# Substitutions in a nanobody designed against the RelE/StbE replicon stabilization toxin

The target was the RelE/StbE replicon stabilization toxin.

Target sequence: MIWIIVTKDEFERQFRDLTRKDKPLAERLAKAILKLEDNPYLGKPLSYDLSGLWSLRVGKYRIIYEINENEKKVILRAVSHRKKSY

Starting nanobody sequence: QVQLVESGGGLVQAGGSLRLSCAASGFTIDDYNMAWFRRAPGKEREFVAAIAVLIGITYYTDSVKGRFTISRDHAKNTVSLQMNSLRPEDTAVYYCARSDERFLVKNPGGYDYWGQGTRVTVSA

All structures and effects reported here came from comparing computed models of the complex, and none was measured.

## F103Y

The starting nanobody served as the first template, meaning the best design so far. The substitution F103Y added a hydroxyl to a CDR3 ring that lay against target residues I5, F11, F15, A30 and I33. Predicted affinity decreased sharply, and the variant could not be placed reliably on the target. This nonpolar pocket probably offered the hydroxyl no partner to compensate for the water it would shed on burial.

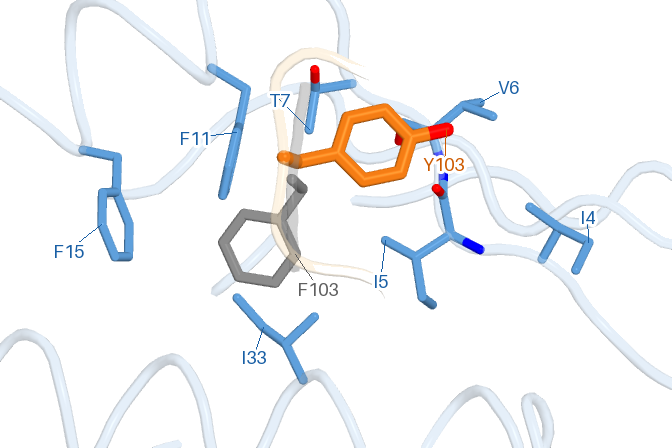
F103Y laid onto the template's pose, with the old side chain gray, the new one orange and target residues, including F11, F15 and I33, blue. Each close-up shows one of several predicted models, with close polar atoms joined by dashes; a bond that most other predictions lack is treated as absent in the text.

## V105N

Nanobody V105, in CDR3, only grazed target I5 and E37. Replacing it with asparagine caused a large decrease in predicted affinity and left the binding mode uncertain. Such sparse contacts did not explain the loss, although a polar amide may have been a poor substitute for valine in supporting the loop.

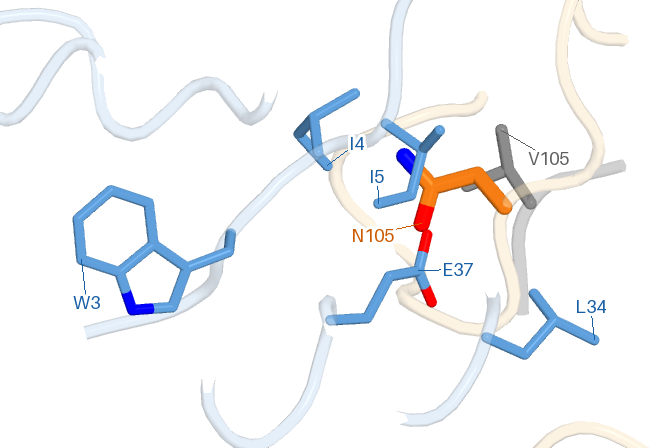
V105N laid onto the template's pose, near target I5, L34 and E37.

## V105L

The same valine, at the edge of target I5 and E37, was next changed to leucine, which is also nonpolar but longer. Again predicted affinity decreased steeply, with no dependable model of the complex. Nonpolar character alone was therefore insufficient, and valine's compact, beta-branched shape may have mattered.

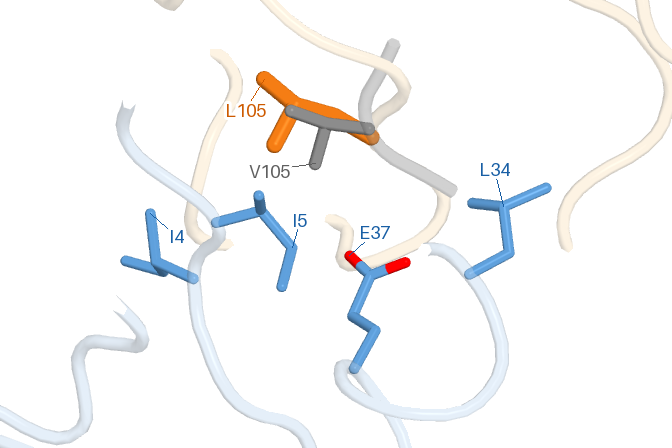
V105L beside target I4, I5, L34 and E37.

## I55K

In CDR2, I55 rested against target F15 and was replaced by lysine. The result was a large decrease in predicted affinity, and no convincing bound arrangement emerged. A plausible cause was repulsion, since the substitution put a positive charge near target R16, R20 and K23.

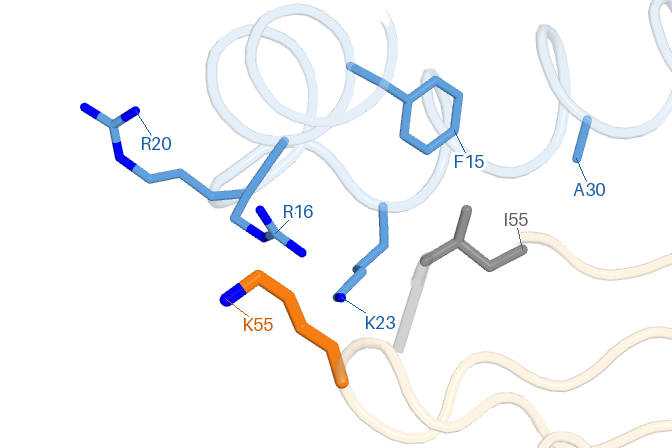
I55K laid onto the template's pose, near target F15, R16, R20 and K23.

## K106R

K106 in CDR3 lay against target E37, hydrogen-bonded to it through the backbone and formed a salt bridge with target D38. With arginine in its place, predicted affinity increased, and this variant became the template.

R106 kept the backbone bond, formed salt bridges with both E37 and D38, and lay against target L34 while hydrogen-bonding to its backbone. The broad guanidinium group, which can donate hydrogen bonds in several directions, probably suited this acidic helix end better than lysine's single amine.

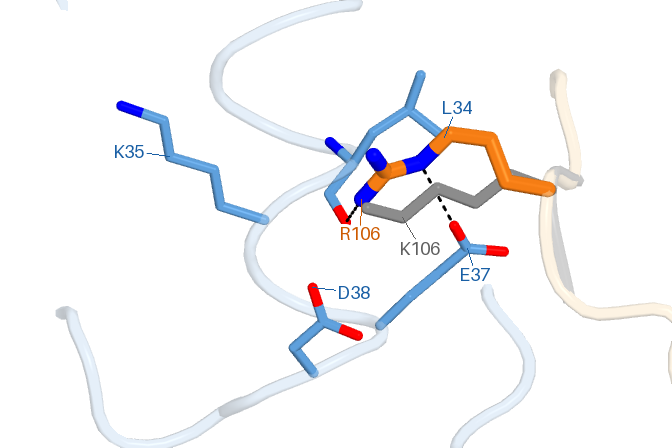
K106R with target L34, K35, E37 and D38.

## L104F

Nanobody L104, which contacted target L34, was enlarged to phenylalanine. Predicted affinity decreased greatly, and the nanobody's position on the target became uncertain. The rigid ring may have been too bulky for the space against the target helix.

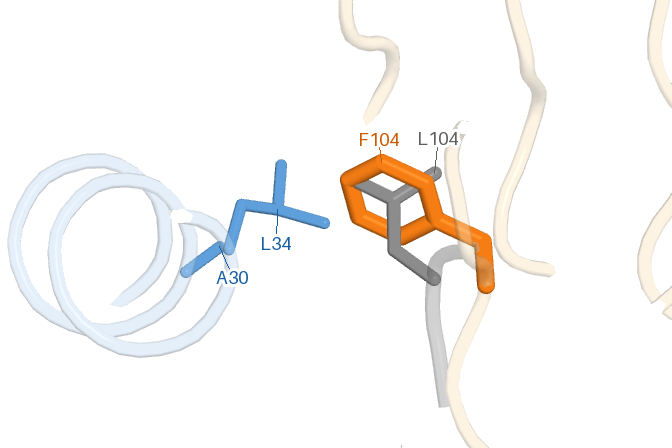
L104F next to target A30 and L34.

## I55N

Nanobody I55, the neighbor of target F15, was this time replaced by asparagine. An increase in predicted affinity followed, and the substitution was carried forward with K106R.

N55 lay against target R16 and hydrogen-bonded to its backbone and to target T19. Nanobody L54 and I57 picked up contacts with F15, while I57 lost target E27 and nanobody F103 lost target I5 and T7. Unlike lysine, the short, neutral amide could apparently use the polar groups of this helix without adding charge to a basic patch.

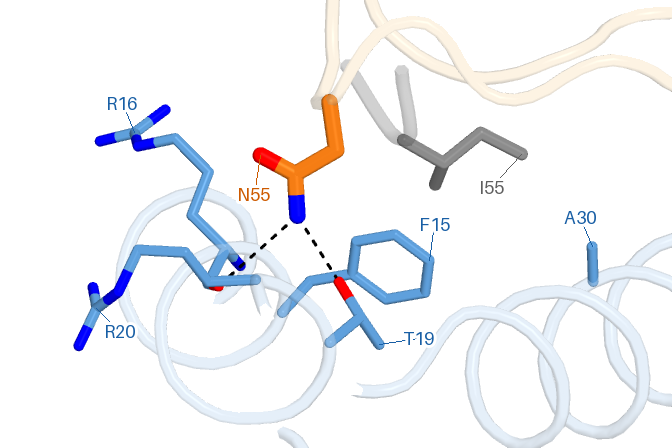
I55N with target F15, R16, T19 and R20.

## V105S

In the new template, V105 lightly brushed target I5, L34 and E37. Substituting serine decreased predicted affinity. S105 did form a hydrogen bond with E37, but nanobody F103 traded target F15 for I5, nanobody N107 traded target M1 for I2, and nanobody R106 also lost M1. These shifts suggested that valine helped position CDR3, a role that one added hydrogen bond could not replace.

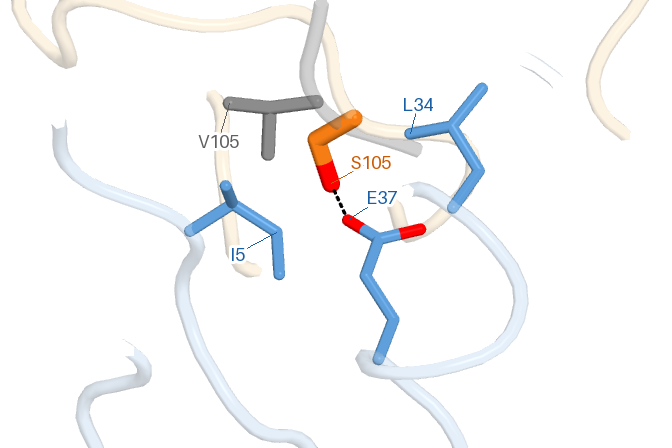
V105S beside target I5, L34 and E37.

## G110S

G110 in CDR3 made only marginal contact with target I4 and was changed to serine. Predicted affinity showed a large decrease. S110 remained just as marginal to I4, and nanobody I57 gained a contact with target A26, so the contacts did not account for the result. The loop may have needed a backbone conformation that glycine adopts more easily.

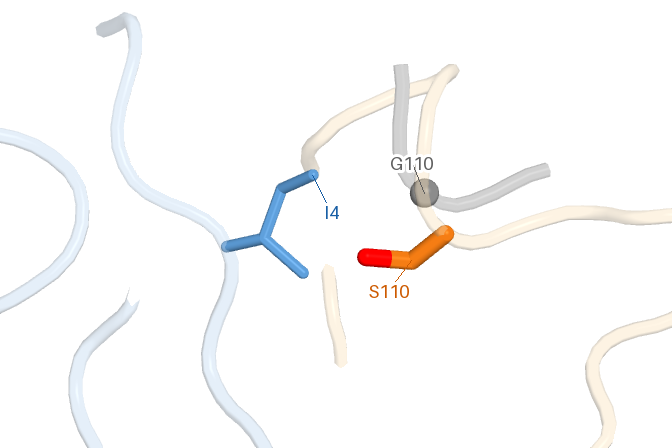
G110S near target I4.

## R102I

R102 in CDR3 lay against target E12 and formed a salt bridge with it, but also sat near the like-charged target R16. Exchanging it for isoleucine decreased predicted affinity severely and yielded no trustworthy complex. Losing the salt bridge and arginine's long reach probably outweighed any relief from repulsion.

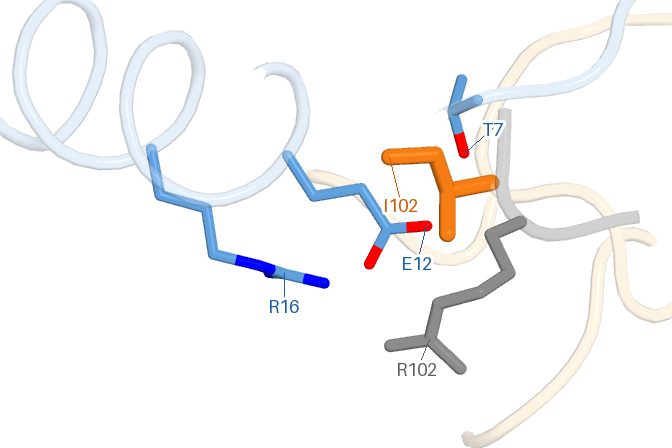
R102I with target T7, E12 and R16.

## F103V

Nanobody F103, now in contact with target F15, A30 and I33, was reduced to valine. The decrease in predicted affinity was large, and no binding mode could be assigned with confidence. Valine was presumably too small to fill the pocket that the ring had occupied.

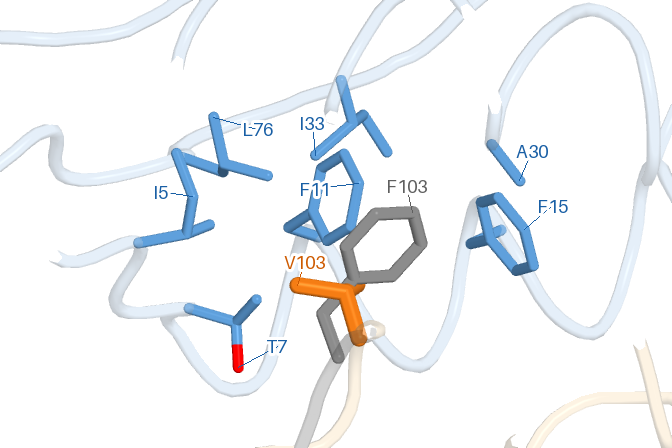
F103V among target F11, F15, A30 and I33.

## L54W

L54 in CDR2 touched target E12, F15 and R16. Tryptophan at this position brought a steep decrease in predicted affinity, with no well-defined placement on the target. The large indole likely crowded the helix that CDR2 lay against.

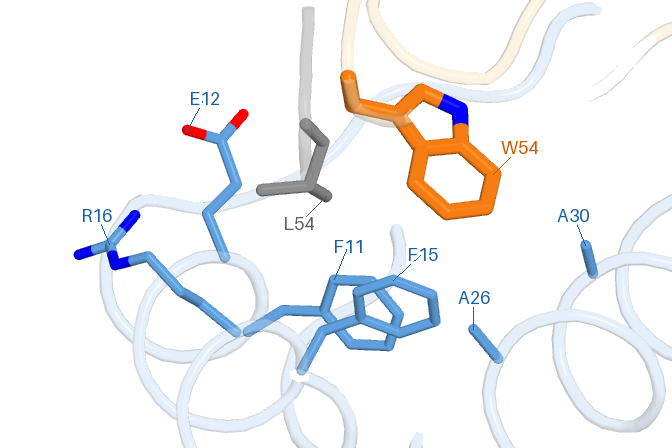
L54W with target F11, E12, F15 and R16.

## V105Y

Tyrosine was introduced in place of nanobody V105, which still only skimmed target I5, L34 and E37. Predicted affinity decreased sharply, and the complex could not be modelled reliably. Together with the asparagine, leucine and serine variants, this pointed to a site suited to a side chain that is both compact and nonpolar.

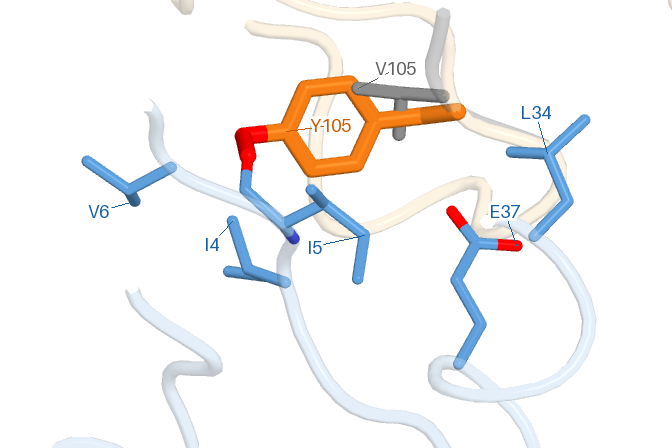
V105Y near target I5, V6, L34 and E37.

## S99R

S99, at the start of CDR3, had no consistent contact with the target and was replaced by arginine. Predicted affinity increased, and S99R joined K106R and I55N in the template.

R99 formed a hydrogen bond with the backbone of target I5. Nanobody I57, F103 and V105 also gained contacts with target A26, T7 and I5, respectively. The long side chain seemed to span a gap to the target strand that serine could not, and may have steadied the rest of the interface.

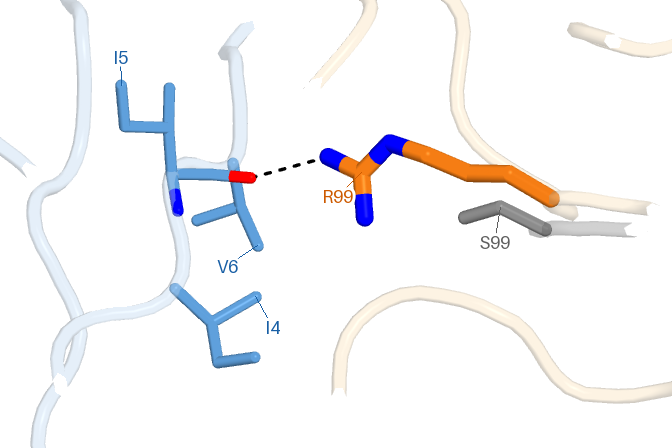
S99R alongside target I4, I5 and V6.

## I57V

I57 in CDR2, which lay against target F15 and A26, was shortened to valine. Predicted affinity was essentially unchanged, and the template kept isoleucine. V57 preserved both contacts, suggesting that the extra carbon contributed little.

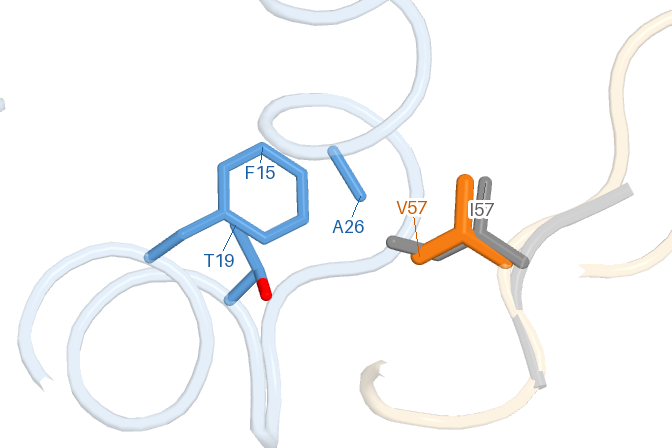
I57V with target F15, T19 and A26.

## F103V

Valine was tried again at nanobody position 103, where the ring now touched target T7, F11, F15, A30 and I33. Predicted affinity decreased, though less drastically than before.

V103 stayed in the pocket but no longer reached A30. Nanobody I57, E101 and R102 gained interactions with target E27, T7 and F15, respectively, whereas nanobody L54 lost target E12 and nanobody N55 lost its hold on target R16. R99 may have helped keep the complex in place, but the pocket still appeared underfilled.

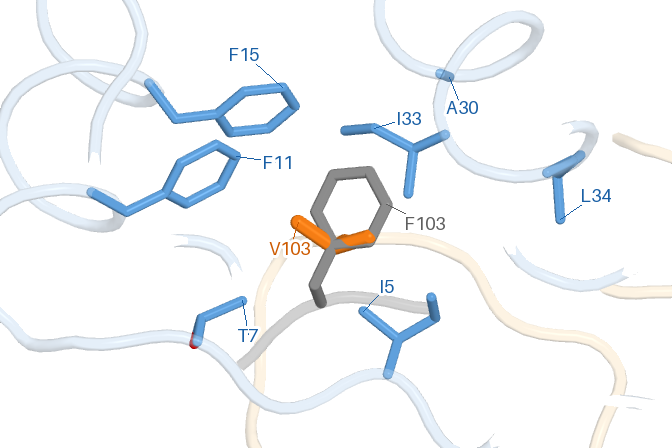
F103V among target T7, F11, F15, A30 and I33.

## G110S

Nanobody G110, still only glancing target I4, was changed to serine in the template containing R99. Once more, predicted affinity decreased greatly. Serine added no substantial contact, and nanobody N107 lost its packing against target M1 and I4. The repeated loss was consistent with a role for glycine in shaping the loop.

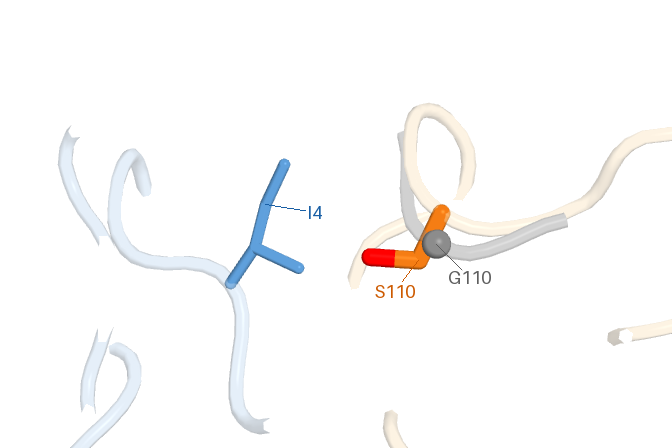
G110S beside target I4.

## Final design and interface preferences

The best design was K106R+I55N+S99R, whose predicted affinity was far higher than that of the starting nanobody and whose interface was modelled with confidence.

Final sequence: QVQLVESGGGLVQAGGSLRLSCAASGFTIDDYNMAWFRRAPGKEREFVAAIAVLNGITYYTDSVKGRFTISRDHAKNTVSLQMNSLRPEDTAVYYCARRDERFLVRNPGGYDYWGQGTRVTVSA

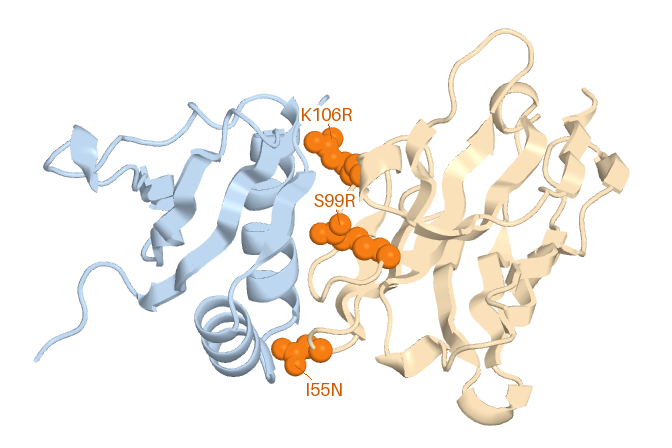
The final complex, with the target pale blue, the nanobody pale orange and the side chains of K106R+I55N+S99R as orange spheres.

The predictions favored a closely fitted nonpolar core. At its center, nanobody F103 occupied the pocket formed by target T7, F11, F15, A30 and I33, where phenylalanine outperformed both tyrosine and valine. Around it, aliphatic side chains of modest size were preferred: nanobody L54 and I57 (or V57) against target F15, L104 against target L34, and V105 against target I5.

The predicted gains came from polar side chains around that core, each of which added a hydrogen bond to the target backbone. The models favored a neutral asparagine at nanobody position 55 beside target R16 and T19, an arginine at 99 reaching target I5, and an arginine at 106 pairing with target E37 and D38. They also favored keeping nanobody R102 beside target E12.

The nanobody changes predicted to weaken binding were bulky aromatics at 54, 104 and 105, lysine at 55, isoleucine at 102, and a hydroxylated or smaller side chain at 103. Every tested replacement of V105 or G110 also decreased predicted affinity, so sparse contact with the target did not mean that a position was free to vary.